# Mutating a minibinder against an ArsR family transcriptional regulator

The binder covers a helical face of its target, an ArsR family transcriptional regulator. A proline, a leucine, a valine and a tyrosine form a largely nonpolar strip, flanked by charged side chains.

Target sequence: MIVFAEAADEPPIDALSELPPSAKLVYKVLEYDAPLTQSQLRDRTRLTKRTTRHALSILADANVVAEEVYPPDARMRQYRPVGGGIDDDPQVG

Starting binder: SIEVDYVDASLEDGVLAMLEDKERGLFLMIFIEDGELFFYLVTKEEIVYAVFKGESLEEYIRQIREFAERELSPRQREIVDEALRLLEEAAAQ

Folding the sequences together gives this model.
Amino acid sequence: MIVFAEAADEPPIDALSELPPSAKLVYKVLEYDAPLTQSQLRDRTRLTKRTTRHALSILADANVVAEEVYPPDARMRQYRPVGGGIDDDPQVG
Amino acid sequence: SIEVDYVDASLEDGVLAMLEDKERGLFLMIFIEDGELFFYLVTKEEIVYAVFKGESLEEYIRQIREFAERELSPRQREIVDEALRLLEEAAAQ
């Protein structure tokens, strides 16, 4: 949902409220403990590998998380929440 | 203070309660999927996780209250107690 009929000054909470429970959970864990790899997210949430990937995909599509290279091992990715949203995509209002 | 993002006492699959205490760094989400209730209390140090099985909101509330008394600190119990109060209030309609 790149919506964004929503107000630009609001935090991304509206985007989170429409997400499935697994995606909300992953986001809040990242908000508190970012950055985390997929493996770390699975360990903390007890979600399956598939569900964790799906949750991260949903969050990325909603522009509320960013994927980074994991510095200790460049083959791995880590994730963190991003602020903003609408300013980064002026397509909608 | 404890912010309430969502409360629904219907026992259909989906989120029953979603609350946050930003001062204490706590996020509580309780949802039902396939006849089981999933409890997540996310903190900066850990995720407290439990799964309950029951046939009524009263039974779930009793189980959650007992779990919280046994496993959570007083700070953590406060957000759970508020969620349970709201669920009881919503169910009384």

All structures and outcomes here are computed, and none has been tested by experiment.

The 93-residue binder lays its strands across this face. Its M29 and F31 rest on target P21, F27 on target K28 and Y32, and Y40 on target L25. Binder E20 forms a salt bridge with target K28, while binder V42 and I47 both touch target V29. Mutations always refer to the binder, and the starting design is the first running best.

## Candidate 1: F27Y+F31L+I47L+Y49K

The predicted direction for binding is sharply downward. All the replaced residues pack on the target: F27 on K28 and Y32, F31 on P21, I47 on V29, R44 and T45, and Y49 on R46. Lysine beside target R46 could be repelled, but without a reliable pose that remains a guess.

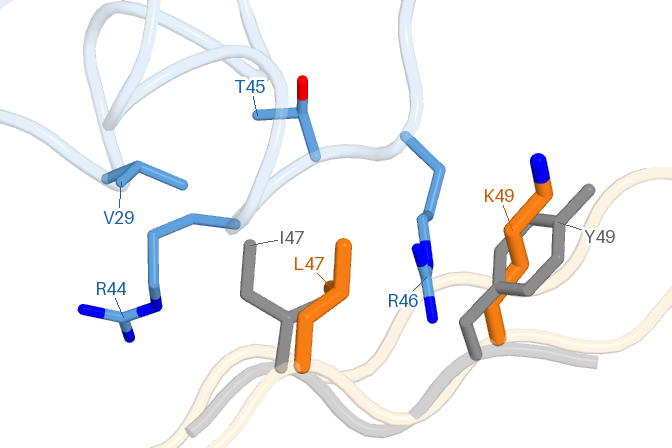
I47L and Y49K near target V29, R44, T45 and R46, with old side chains gray, new ones orange and target residues blue. Only one of the repeated predictions is pictured each time, with dashes for its possible hydrogen bonds; the description keeps to bonds found in a majority of the models.

## Candidate 2: E20Q+F27Q+Y40L+T43I

Honestly, this mutant looks like a big step backward in predicted binding. Glutamine cannot keep E20's salt bridge to target K28, and the rings covering target Y32 and L25 are gone. Binder T43 only grazes the target. The complex is too uncertain to apportion blame.

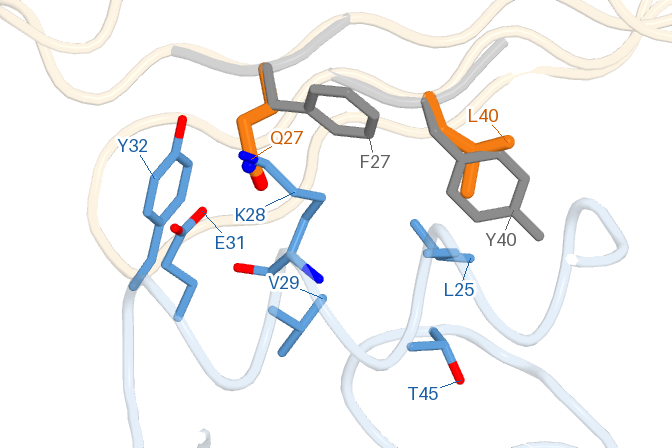
Y40L and F27Q, laid onto the earlier pose, with target L25, K28, V29, E31, Y32 and T45.

## Candidate 3: E20A+L26K+I47M+Y49L

These mutations yield a binder predicted to grip less firmly than the running best. Alanine can neither pair with target K28 nor hydrogen-bond to target Y32 as E20 does. Binder L26 meets that tyrosine through backbone, while I47 and Y49 pack around target R44 to R46. No dependable pose shows what the replacements do.

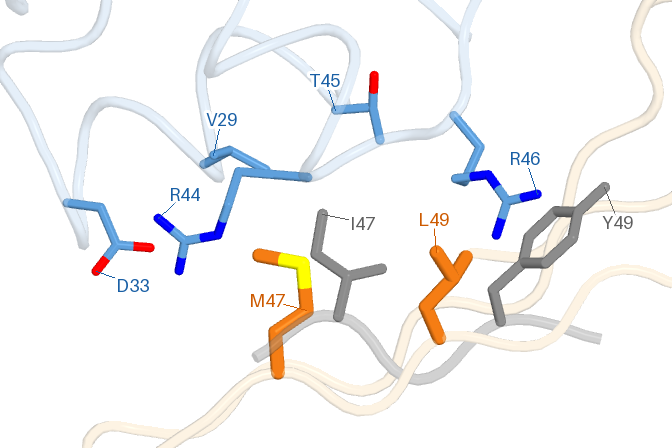
I47M and Y49L with target V29, D33, R44, T45 and R46.

## Candidate 4: K44I

I'd call K44I neutral for predicted binding. Lysine and isoleucine alike only brush target Y32 and D33 from this binder loop, which probably explains the indifference. K44 stays.

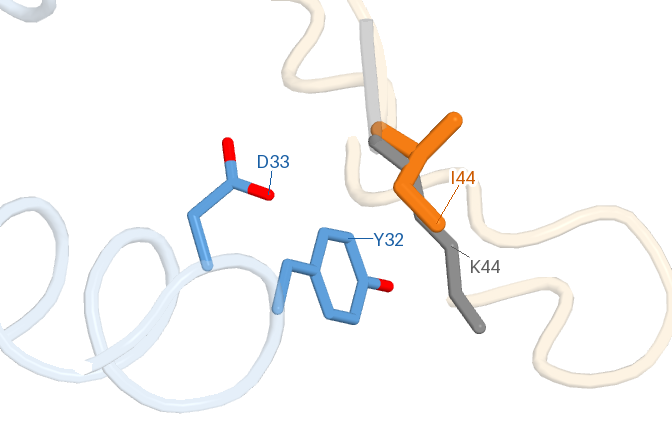
K44I beside target Y32 and D33.

## Candidate 5: E20A+L26R+F31M+Y49W

Given these mutations, the binder is expected to bind worse. It again gives up the E20 carboxylate, trades the ring on target P21 for a flexible chain, and enlarges the ring by target R46. Position 26 also turns positive. The placement is unreliable, so the cause stays open.

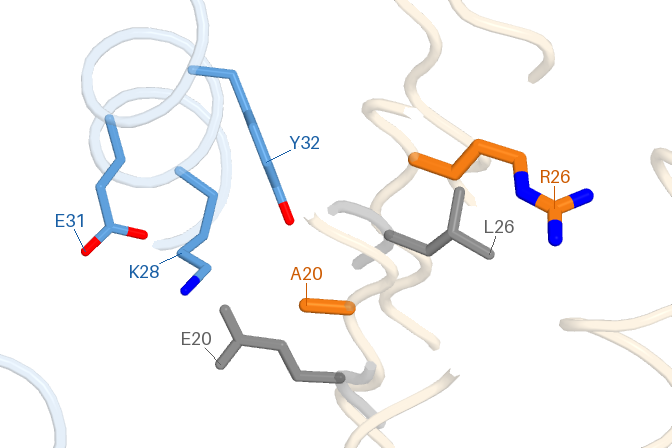
E20A and L26R with target K28, E31 and Y32.

## Candidate 6: E20D+F31I+V42A+I47T

Predicted binding goes down. Aspartate keeps E20's charge but shortens its reach toward target K28. The other changes trim the side chains lying on target P21, V29 and Y32. Thinner packing is a plausible cause, though no trustworthy pose confirms it.

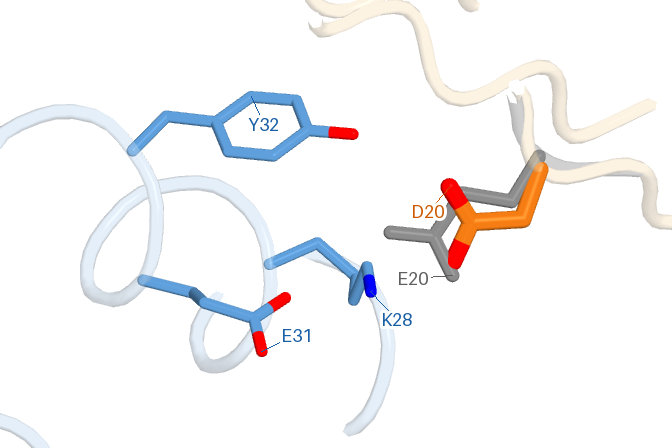
E20D, laid onto the earlier pose, with target K28, E31 and Y32.

## Candidate 7: V15Y+F31A+V42M+I47D

This mutant looks like a step backward in the prediction. Binder V15, at the fringe of target P21 and K24, grows bulky, while F31 loses its ring. By target V29, V42 lengthens and I47 becomes charged, which may suit that nonpolar spot poorly. The binder's position is again unresolved.

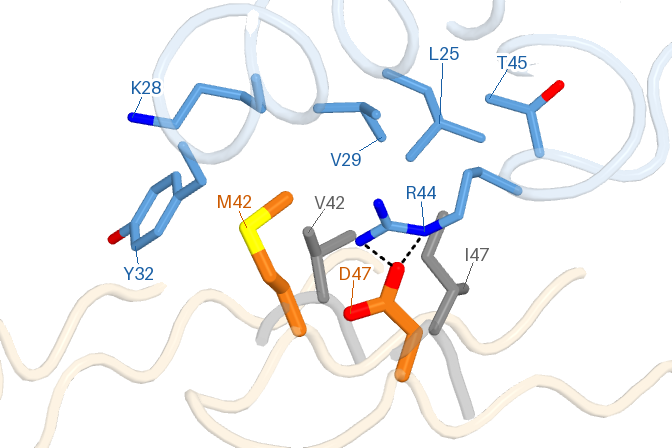
V42M and I47D with target L25, K28, V29, Y32, R44 and T45.

## Candidate 8: F38R+Y40F+V42R+I47T

This set yields a binder modelled to grip far more firmly, in a shifted pose. Where V42 packed on target V29 and Y32, R42 keeps the tyrosine contact and adds a salt bridge to target D33. Arginine suits this spot, since its long stem can lie on a ring while its tip reaches an acid.

Binder F40 gives up the tyrosine's hydrogen bond to the target T45 backbone and packs on target L25, V29 and T45. Binder T47 swaps packing for a hydrogen bond to the target R44 backbone. Position 38 has no steady contact before or after. The credit cannot yet be divided, and the whole set enters the running best.

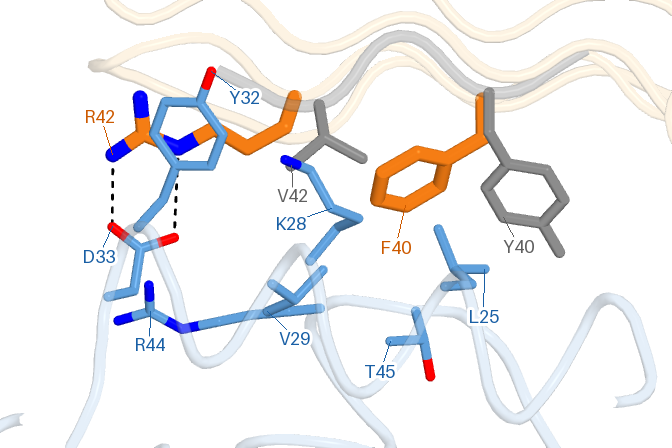
Y40F and V42R with target L25, K28, V29, Y32, D33, R44 and T45.

## Candidate 9: R42I

I'd call R42I a heavy loser for predicted binding. Isoleucine packs on target V29 but abandons Y32 and the D33 salt bridge. The pose shifts, and binder F40 trades target V29 for R46. This lone mutation shows that R42 matters here, probably for both its reach and its charge.

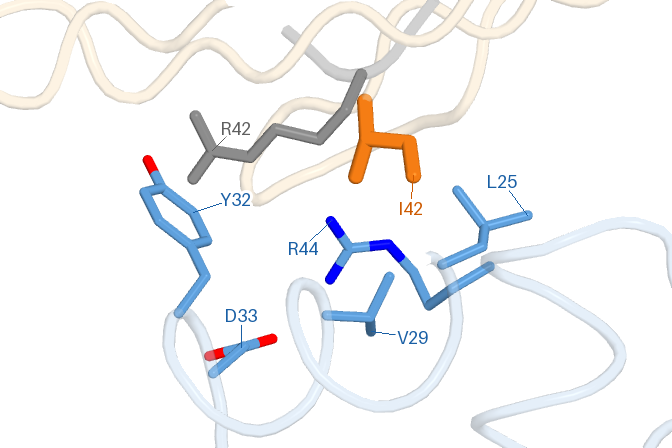
R42I with target L25, V29, Y32, D33 and R44.

## Candidate 10: D5P+F40W

With this pair, the binder is expected to bind much worse. Tryptophan keeps target L25 and V29 and hydrogen-bonds to the target R44 backbone. However, the pose moves, and binder E20, L26 and F27 all lose target Y32. The larger ring may pry the binder away. Alternatively, proline may distort the first strand, where D5 only skimmed target K28.

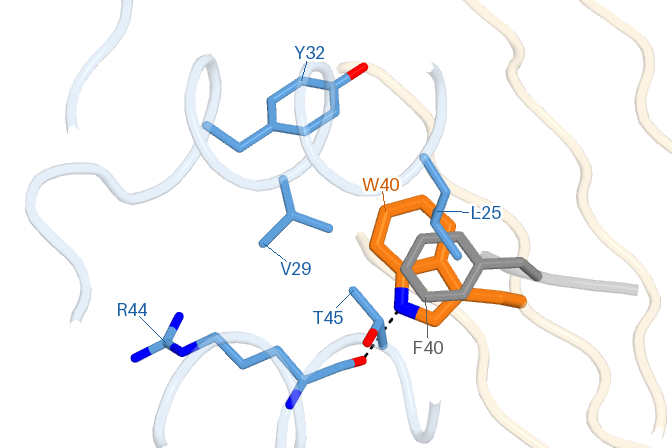
F40W with target L25, V29, Y32, R44 and T45.

## Candidate 11: F27L+F31W+R42Q+T47I

The computed direction for binding is steeply downward. Glutamine cannot form R42's salt bridge with target D33, and leucine removes the ring against target K28 and Y32. The ring on target P21 grows, and position 47 loses its hydroxyl. No credible pose emerges, though the result fits the earlier cost of replacing R42.

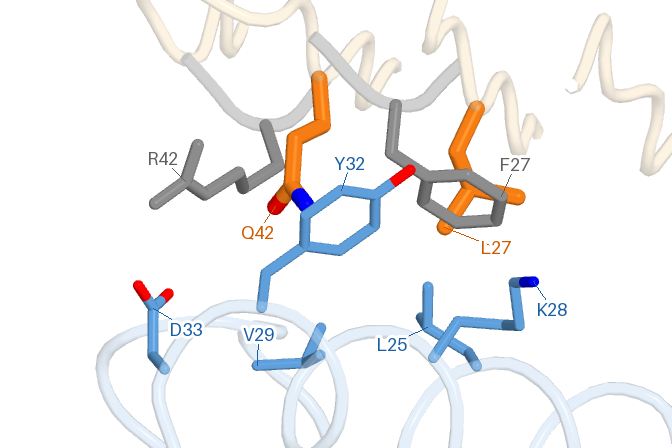
F27L and R42Q with target L25, K28, V29, Y32 and D33.

## Candidate 12: V15G

Honestly, V15G looks like a major setback for predicted binding. In the running best, valine packs on target P21, which glycine hardly reaches. The binder shifts, losing its contacts from L26 to target Y32, F40 to target T45, and T47 to target R44. New ones, from F31 to target L47 and R38 to the target R46 backbone, do not compensate. Valine probably anchors this edge, and glycine may also loosen the strand.

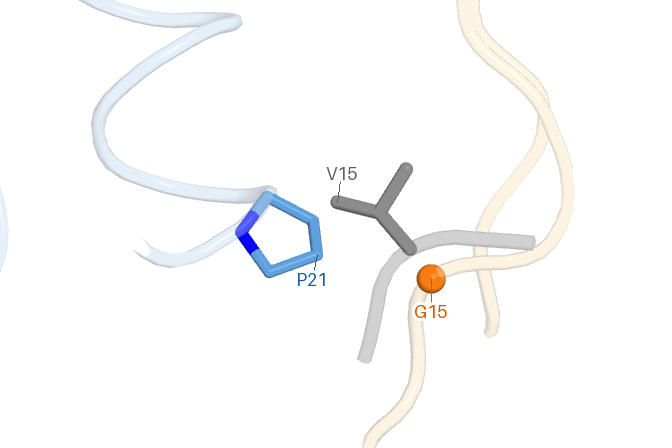
V15G near target P21, with the old binder laid onto the new pose.

## Candidate 13: L26K

L26K yields a binder predicted to hold the target more firmly, and it becomes the running best. Either residue hydrogen-bonds to target Y32 through backbone, and binder T47 actually loses its bond to target R44. The contacts do not explain the gain. Candidate 3 also contained L26K, so a losing combination can hide a useful mutation.

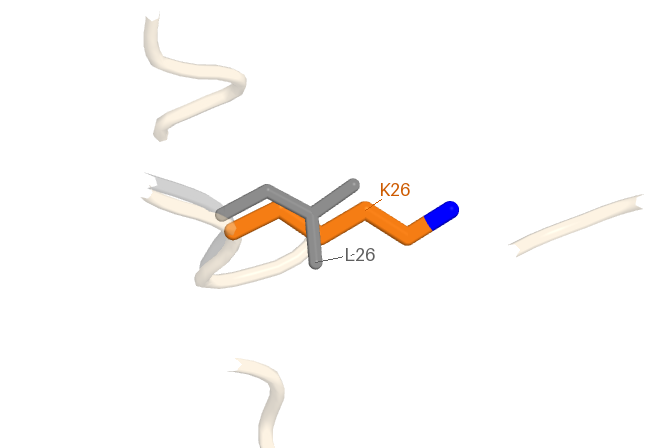
L26K, with no target residue close enough to be drawn.

## Candidate 14: M29L+F40H

I'd call this pair a serious loser for modelled binding. Both positions keep target L25, but the shorter leucine loses target P21 and the more polar histidine loses target V29. Binder M18 also leaves target K28, and E20 drops its hydrogen bond to target Y32. Poorer coverage of the nonpolar strip is the likely cause, with either mutation possibly responsible.

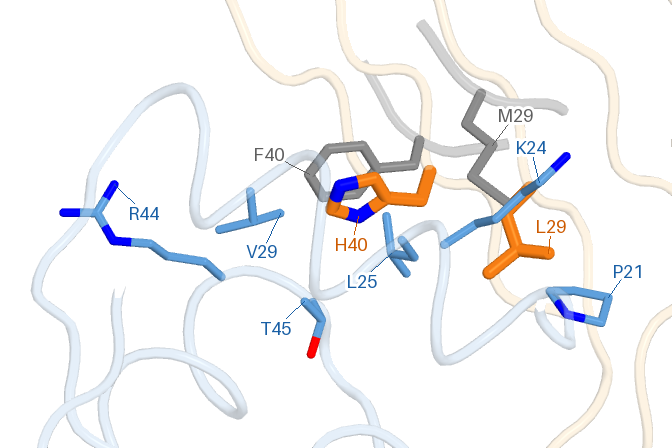
F40H and M29L with target P21, K24, L25, V29, R44 and T45.

## Candidate 15: G14M+D21L+K22Q+F27H

Given these mutations, the binder is predicted to bind far worse. Binder G14 and D21 lie only at the margins of target P21 and Y32. K22Q removes the charge paired with target E10, and F27H puts a smaller, more polar ring at the K28 and Y32 site. No pose is firm enough to separate these effects.

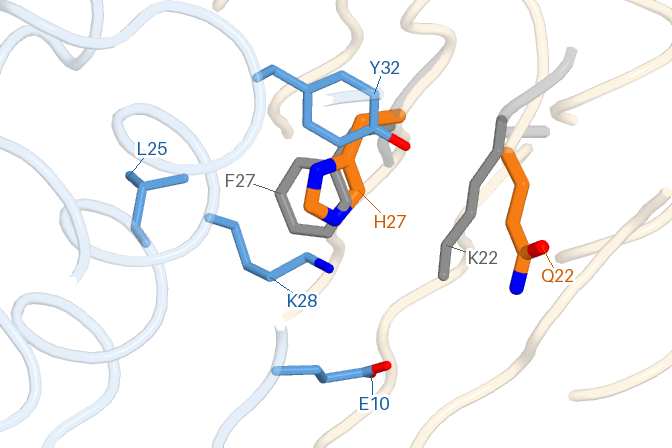
F27H and K22Q, laid onto the earlier pose, with target E10, L25, K28 and Y32.

## Candidate 16: D5L+K22R

Predicted binding moves upward, and both mutations are kept. Where K22 paired with target E10, R22 pairs with target E31 and packs on target I86, despite lying near the positive target K28. Binder R42 gains a salt bridge to target D88, and K44 now packs on that residue too. Position 5 still only skims target K28. The contacts point to R22 and the newly engaged target loop, but neither mutation is tried alone.

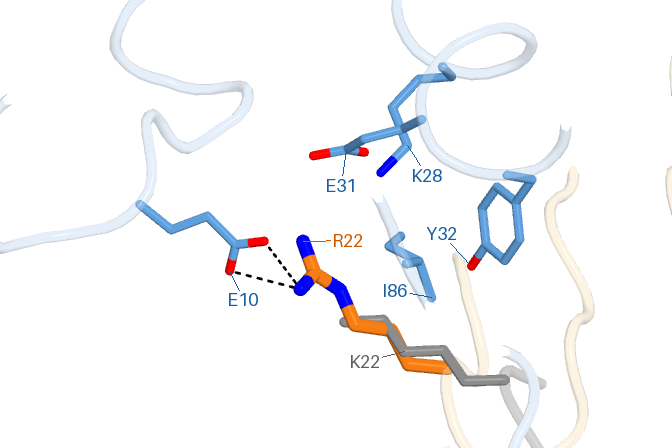
K22R with target E10, K28, E31, Y32 and I86.

## The resulting design

The overall best carries D5L+K22R+L26K+F38R+Y40F+V42R+I47T. It is predicted to bind far better than the start, with a confidently modelled interface.

Final binder: SIEVLYVDASLEDGVLAMLEDRERGKFLMIFIEDGELRFFLRTKEETVYAVFKGESLEEYIRQIREFAERELSPRQREIVDEALRLLEEAAAQ

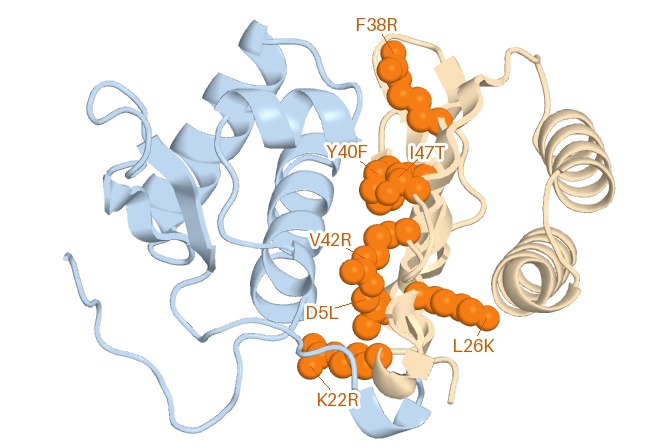
The whole final complex, with the target pale blue, the binder pale orange, and side chains that differ from the start as orange spheres.

## What this target wants

The predictions favor nonpolar cover over target P21, L25 and V29, supplied by binder V15, M29, F31 and F40. Around target K28 and Y32, they favor keeping the F27 ring and the E20 carboxylate, although those positions change only in combinations. Binder M18 packs on target K24 and K28, and Y49 on target R46.

At the acidic rim, they favor long positive side chains. The strongest case is binder R42, which lies on target Y32 and reaches D33 and D88. Binder R22 pairs with target E31, and lysine at binder position 26 helps for reasons the contacts leave unclear.

The clearest things to avoid are glycine at binder position 15 and isoleucine in place of R42. Tryptophan or histidine at 40, and replacements of F27 or F31, appear only in losing combinations, so they warrant caution without being individually ruled out.